# Editing a nanobody against a Desulfonatronovibrio CULT domain

The starting design was a 120-residue nanobody sitting against a CULT domain-containing protein from Desulfonatronovibrio, with all three CDR loops touching it. Every structure and outcome here is a computational prediction, and none comes from an assay.

Target sequence, possibly one domain of the protein: MFKTDPSSGSAAESATKNKNQEFTPEDYLICKACSTIITSESLAASINDSHRHVFVNPHGLVFEVRCFSKAMNISGLGPVTSEFSWFPGYSWQAVICAVCDTHLGWSYQSADNEVFFGFISDRLIARSKN

Starting nanobody: QVQLQESGGGSVQAGGSLRLSCVASGSGFGVLSMDWYRQAPGKQRELVAGIKANGVTKYGDFVKGRFTISRDNAKNTVYLQMDSLKPEDTAVYYCAALVLLFGGEEYRYWGHGTQVTVSS

Structure prediction before any mutation:
Amino acid sequence: MFKTDPSSGSAAESATKNKNQEFTPEDYLICKACSTIITSESLAASINDSHRHVFVNPHGLVFEVRCFSKAMNISGLGPVTSEFSWFPGYSWQAVICAVCDTHLGWSYQSADNEVFFGFISDRLIARSKN
Amino acid sequence: QVQLQESGGGSVQAGGSLRLSCVASGSGFGVLSMDWYRQAPGKQRELVAGIKANGVTKYGDFVKGRFTISRDNAKNTVYLQMDSLKPEDTAVYYCAALVLLFGGEEYRYWGHGTQVTVSS
Repeated sequence: MFKTDPSSGSAAESATKNKNQEFTPEDYLICKACSTIITSESLAASINDSHRHVFVNPHGLVFEVRCFSKAMNISGLGPVTSEFSWFPGYSWQAVICAVCDTHLGWSYQSADNEVFFGFISDRLIARSKN
Repeated sequence: QVQLQESGGGSVQAGGSLRLSCVASGSGFGVLSMDWYRQAPGKQRELVAGIKANGVTKYGDFVKGRFTISRDNAKNTVYLQMDSLKPEDTAVYYCAALVLLFGGEEYRYWGHGTQVTVSS
């Protein structure tokens, strides 16, 4: 719920509003290193019947990955590839914080252009109230 | 495997210009940051310039606005434009990169170096 204009109540405005405006957002997740807003709990997604996944890379690093449908203030780094994807059917690209360059996880894209984000759990934190 | 290759070095008279390039090659990685260092014979290696993925740059104090670093992420290439060169800029210039592999590891790689010689 955003700034509303009930008197001007156009269907387009009410149907898609957005917006954004942006209240005390209680469920935002922020970059642990720089506090930039990255995603929110309301955008959490279940992929392969789970929101959380634990993966081990070829060098033994363990990542707990939480899945989200949308994100902000991120940049892709490096090429998109389908090799060794932890989510079969999706190609993937590393994702960093657009503000501080911290590696936050990966974006995943299917052939049908469905996109989700797998963020490393301990690199995001909940934003405190007050 | 990631490899860095410098090019664009050579000899130039004082006041001249050179443009160095560093290309990162390999598969399965992205470049978080790339820096140029230089080392003259008998001296310690020193930072010349650096650039991060977000475009933030840094320069060694001796540069004093004479050099400009830039990057082309599509080509995994970083450039160092060197203008108003002085004999004291004579050194081997090295590219170094902090690289993020697909699996989330970060490693630093070094190039082989390219010679820059500035004659008075």

Residues are numbered sequentially along each chain, without an antibody numbering scheme. The nanobody's Leu32, in CDR1, rested on target Leu77, while Ala53 and Asn54, in CDR2, hydrogen-bonded to target Asp101. CDR3 spanned the rest, from Leu100 against target Leu77 and His103 to Glu105 against target Asn57, His59 and Leu61. Between those, Phe102 and Gly103 made backbone hydrogen bonds to target Trp106 and Asn57, respectively.

Each variant was built on, and compared with, the best design so far, called the template. Edited positions are always the nanobody's.

## Variant 1: G104L+E105T

In CDR3, Gly104 only brushed the target, while Glu105 hydrogen-bonded to target Asn57 and His59 and lay against His59 and Leu61. The pair came out behind in the prediction. Leu104 reached target Asn57, Pro58, Trp86 and Trp106, but Thr105 kept only faint contact. The backbone bonds also changed: Phe102 lost its link to target Trp106, and Gly103 switched from Asn57 to Trp106. Either edit could have been responsible.

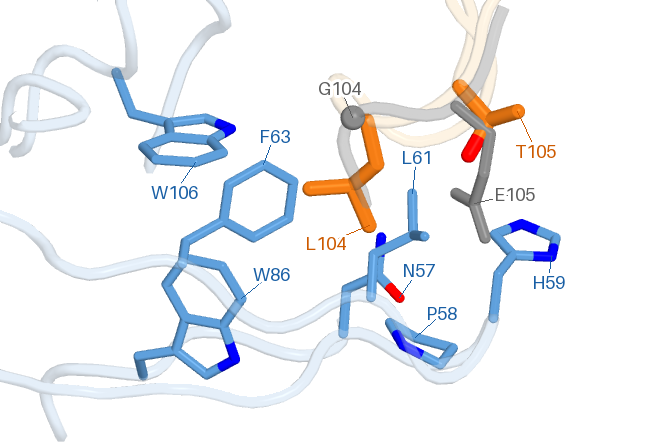
G104L+E105T near target Asn57, Pro58, His59 and Trp106, with old side chains in gray, new ones in orange and target residues in blue. The close-ups each come from a single predicted structure, whose polar contacts are dashed; some don't hold up in repeat predictions, and the text doesn't count them.

## Variant 2: G104Y+E105F

Aromatic rings replaced the lightly touching Gly104 and the hydrogen-bonding Glu105. The prediction put this variant behind the template. Tyr104 met target Asn57 and Pro58, and Phe105 still covered His59 and Leu61, but its ring could not reproduce glutamate's hydrogen bonds. The backbone bonds from Phe102 and Gly103 vanished too, suggesting that added bulk did not repay the lost polar contacts.

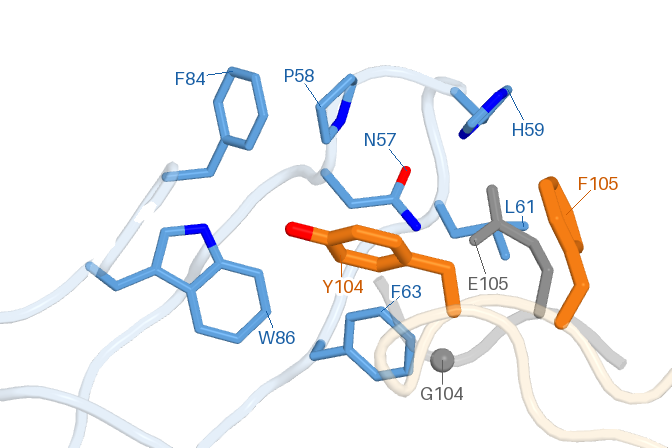
G104Y+E105F beside target Asn57, Pro58, His59 and Leu61.

## Variant 3: N54L

Asn54 in CDR2 hydrogen-bonded to the backbone of target Val99 and used its own backbone to bond to Asp101, which it also leaned on. With leucine there, the design came out behind. Leu54 traded those contacts for packing on target Ile96 and Ala98. A greasy side chain probably suits this spot poorly, next to a carboxylate and polar backbone.

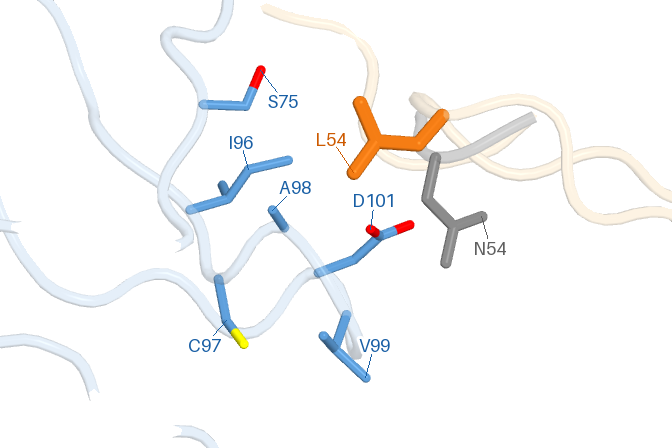
N54L among target Ile96, Ala98, Val99 and Asp101.

## Variant 4: G103F

Gly103 in CDR3 offered a backbone hydrogen bond to target Asn57, but no side chain. Phenylalanine came out ahead in the prediction, and this variant became the template. Phe103 preserved the bond and settled against target Asn57, Pro58, Phe84 and Trp92. The likely gain was that it covered a largely nonpolar patch without sacrificing the backbone's hold.

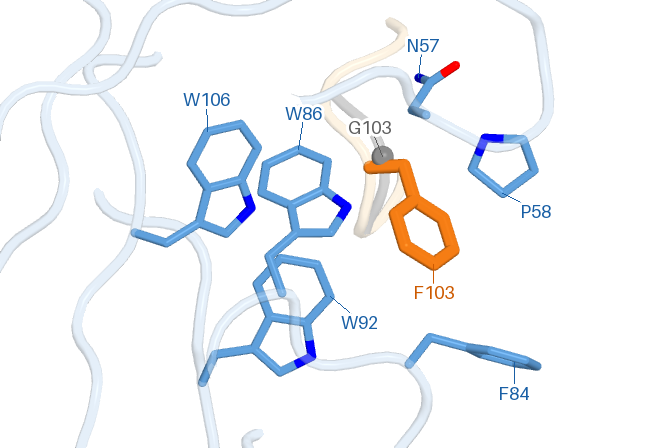
G103F with target Asn57, Pro58, Phe84 and Trp92.

## Variant 5: G28E+V31Y

These CDR1 positions lay at the fringe, with Gly28 grazing target Pro79 and Val31 grazing Leu77. The variant fell far behind. Its pose could not be predicted with confidence, so there were no reliable new contacts to interpret. The larger residues may have crowded the target or reshaped CDR1, and their effects could not be separated.

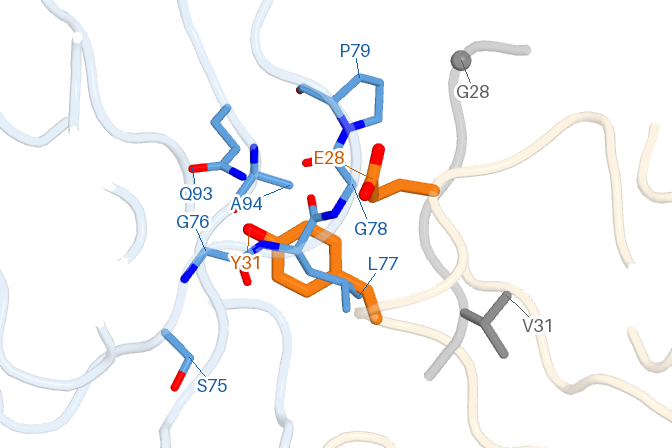
G28E+V31Y laid onto the template's pose, near target Leu77, Gly78 and Pro79.

## Variant 6: L100I

Leu100 in CDR3, nestled against target Leu77 and His103, was swapped for its isomer. The result trailed far behind in the prediction. Ile100 touched the same residues, so the contacts do not explain the drop. One possibility is that branching next to the backbone strained the loop.

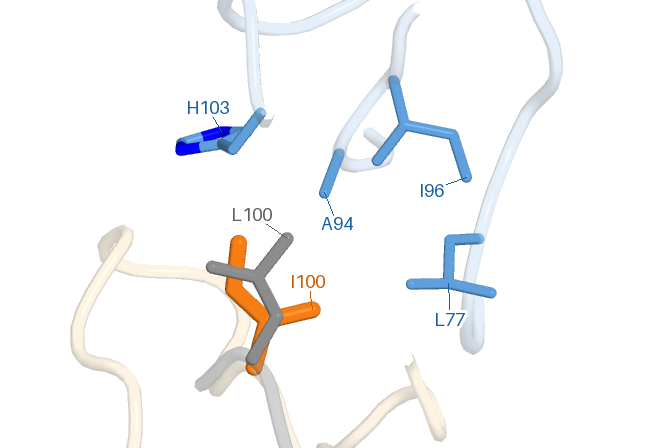
L100I beside target Leu77, Ile96 and His103.

## Variant 7: A53V+F102M

Ala53 in CDR2 made a backbone hydrogen bond to target Asp101. Phe102 in CDR3 lay on target Thr81 in this template, with its backbone bonded to Trp106. Together the edits came out ahead, and both joined G103F in the template.

Val53 packed against target Asp101, although positions 53 and 54 lost their backbone bonds to it. Met102 kept the Thr81 contact and the Trp106 bond and added packing on Trp92. Flexible methionine may have fitted better beside Phe103, but neither edit was tested alone.

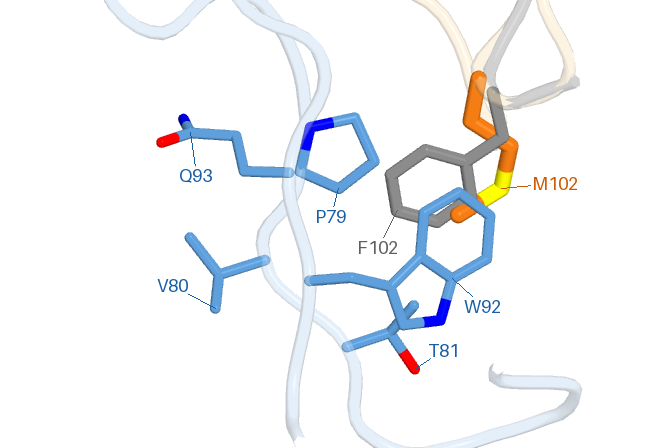
F102M near target Pro79, Thr81 and Trp92.

## Variant 8: G104H

Gly104 made only glancing contact with target Phe63, His103 and Trp106. Histidine left the design far behind in the prediction. His104 pressed against target Trp86, Trp92 and Trp106, but Met102 lost its backbone bond to Trp106 and Glu105 lost its bond to Asn57. Glycine can adopt backbone angles that other residues find costly, and this loop may depend on that freedom.

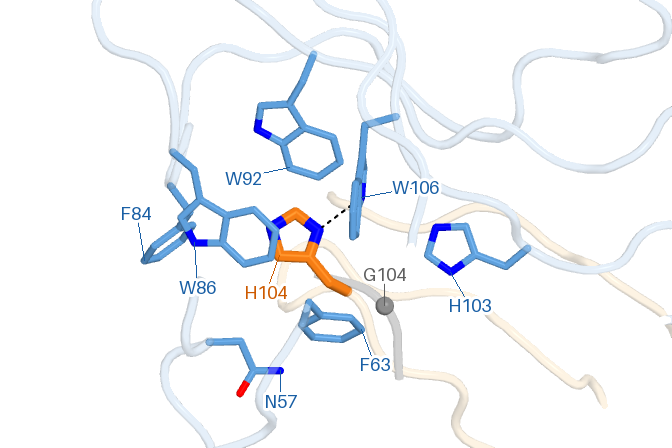
G104H among target Asn57, Trp86, Trp92 and Trp106.

## Variant 9: V53P

Val53, resting on target Asp101, became proline. This variant came out far behind. Pro53 scarcely reached Asp101, the nanobody's pose shifted, and over in CDR3 Met102 lost its backbone bond to target Trp106. Proline's rigid ring probably bent CDR2 in a way that unsettled the wider interface.

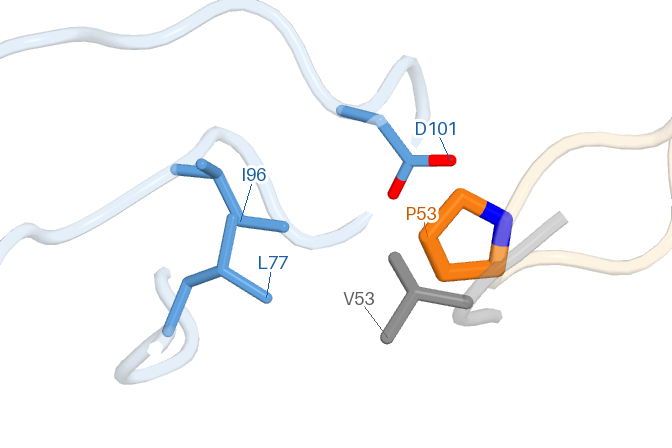
V53P near target Leu77, Ile96 and Asp101.

## Variant 10: N54S+K58R

Asn54 bonded to the backbone of target Val99 and lay against Asp101, whereas Lys58, also in CDR2, had no lasting target contact. The prediction placed the pair about level with the template, which was kept. Ser54 only skimmed Asp101, and Arg58 found no stable partner. The Val99 bond thus seemed dispensable, and leucine's earlier cost may have reflected its nonpolar bulk.

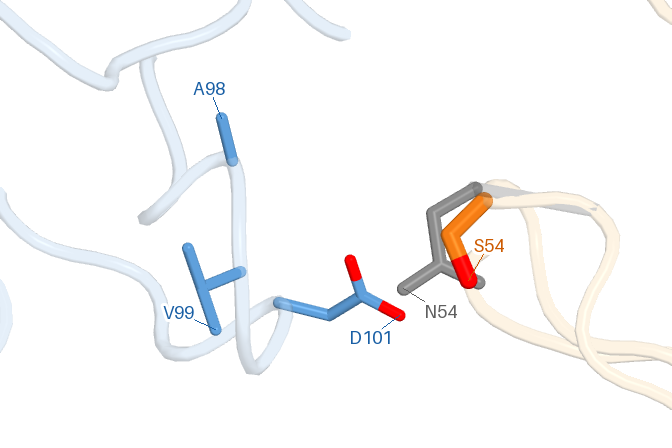
N54S beside target Ala98, Val99 and Asp101.

## Variant 11: V53T

Threonine exchanged a methyl for a hydroxyl on Val53, the residue packed against target Asp101. It came out behind in the prediction. Thr53 restored a backbone hydrogen bond to Asp101 but gave up the packing. Since the side chains are similar in shape, nonpolar contact appears to have been worth more here than that bond.

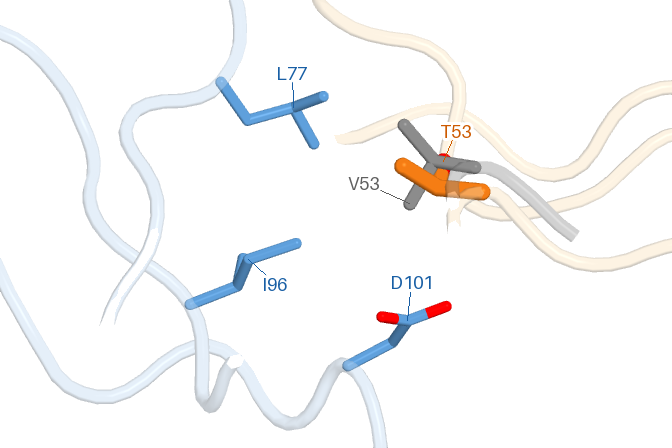
V53T with target Leu77, Ile96 and Asp101.

## Variant 12: K52T

Lys52 in CDR2 had only slight contact with target Asp101. With threonine the design came out about even, and the template stood. Thr52 was equally peripheral, while Asn54 gained hydrogen bonds to target Asp101 and the backbone of Ala98. Those may have offset the loss of a positive charge near the aspartate, or neither change may have mattered much.

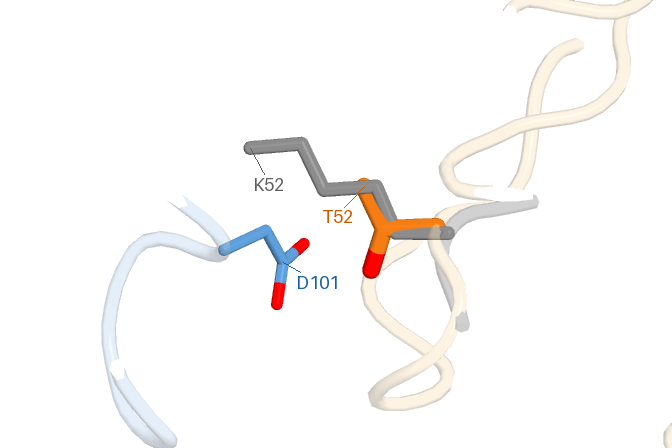
K52T beside target Asp101.

## Variant 13: G104Y

Tyrosine was tried alone at Gly104, which skirted target Phe63, His103 and Trp106. The prediction put it far behind. Tyr104 packed on target Asn57, Pro58 and Trp106, but Met102 lost its Thr81 contact and its Trp106 bond, and the backbone of Phe103 switched from Asn57 to Trp106. Every replacement of Gly104 had broken the bond between position 102 and target Trp106, which suggests that side chains here displaced the loop.

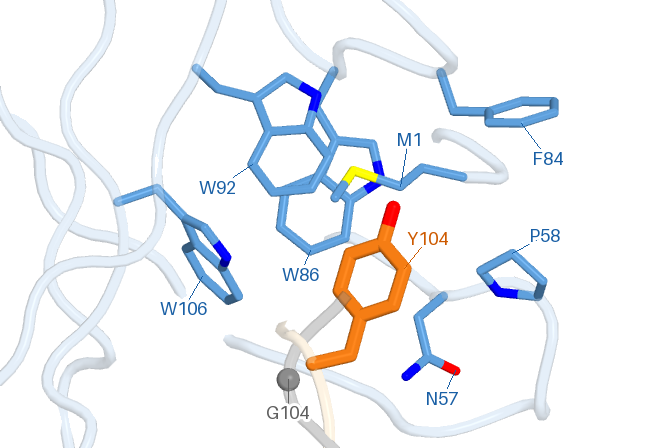
G104Y among target Asn57, Pro58, Trp86 and Trp106.

## Variant 14: L32I+L100M

Leu32 in CDR1 lay against target Leu77 and Ile96, and Leu100 in CDR3 against Leu77 and His103. The double edit came out behind. Ile32 retained just a trace of contact with Leu77, while Met100 kept leucine's partners and added Ile96. Phe103 gained contact with target Trp86 but lost its backbone bond to Asn57, and Glu105 slipped off Leu61. The leucines' shapes may help seat both loops, though the cost cannot be assigned to either edit.

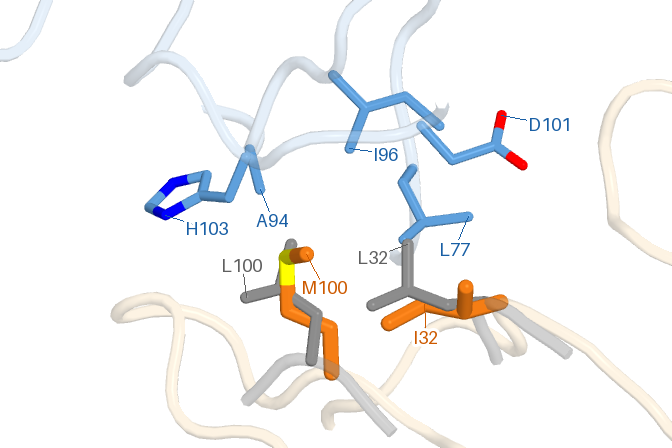
L32I+L100M around target Leu77, Ile96 and His103.

## Variant 15: V53Y+F103E

Val53 leaned on target Asp101, and Phe103 covered target Asn57, Pro58, Phe84 and Trp92. The variant finished roughly level in the prediction and was not carried forward. Tyr53 reached target Leu77 and Ile96, and the backbone bonds from positions 53 and 54 to Asp101 returned. Glu103 held on to Asn57 and Pro58, including the backbone bond, but lost Phe84 and Trp92. A gain in CDR2 may have balanced a loss in CDR3.

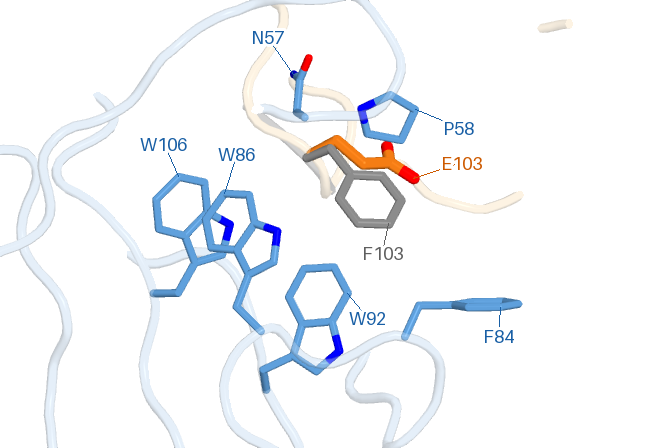
F103E near target Asn57, Pro58, Phe84 and Trp92.

## Variant 16: K52L+F103W

Lys52 hardly met target Asp101, while Phe103 filled the patch between target Pro58, Phe84 and Trp92 and bonded to Asn57. These edits came out neither ahead nor behind, leaving the template unchanged. Leu52 remained marginal. Trp103 kept all of phenylalanine's contacts and extended to target Trp86, suggesting that the site had room for a larger ring but little need of one.

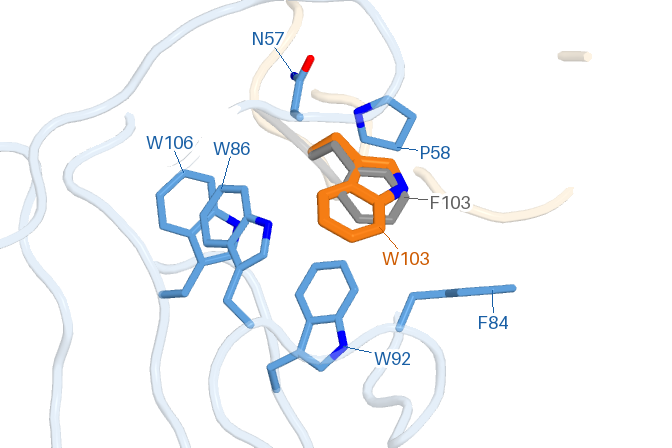
K52L+F103W, shown at position 103 with target Pro58, Phe84, Trp86 and Trp92.

## What this target wants

The best design was variant 7, carrying A53V+F102M+G103F. It came out far ahead of the start in the prediction, with a confidently modelled interface.

Final nanobody: QVQLQESGGGSVQAGGSLRLSCVASGSGFGVLSMDWYRQAPGKQRELVAGIKVNGVTKYGDFVKGRFTISRDNAKNTVYLQMDSLKPEDTAVYYCAALVLLMFGEEYRYWGHGTQVTVSS

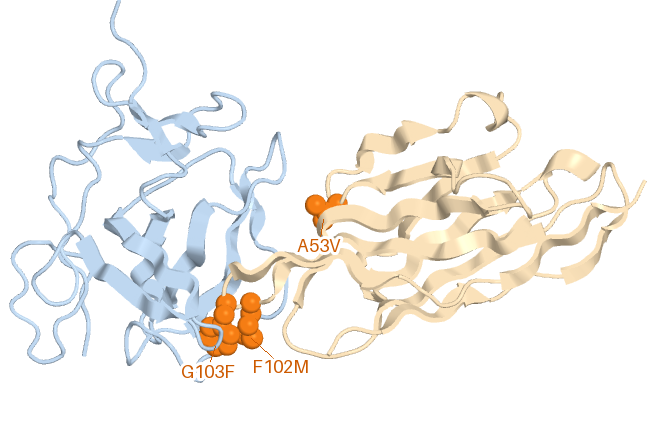
The final complex, with the target in pale blue, the nanobody in pale orange and side chains that differ from the start as orange spheres.

The predictions favor a CDR3 whose backbone bonds to target Trp106 from position 102 and to Asn57 from position 103. An aromatic side chain at 103, covering target Pro58, Phe84 and Trp92, gave the only gain traceable to a single edit. Methionine suited 102, against target Thr81 and Trp92, though it shared the credit with Val53. Position 104 did best as glycine, and Glu105 is worth keeping for its hydrogen bonds to target Asn57 and His59, although it was never changed alone.

Around target Leu77, the predictions favor leucine at nanobody positions 32 and 100. Beside target Asp101, they favor a side chain that packs at 53, such as valine, and a small polar one at 54. Positions 52 and 58 appeared tolerant.

They argue against bulk at 104, isoleucine at 100, proline or threonine at 53, leucine at 54, and enlarging 28 and 31 together. New side-chain contacts did not pay off in these models when they came at the expense of CDR3's backbone hydrogen bonds.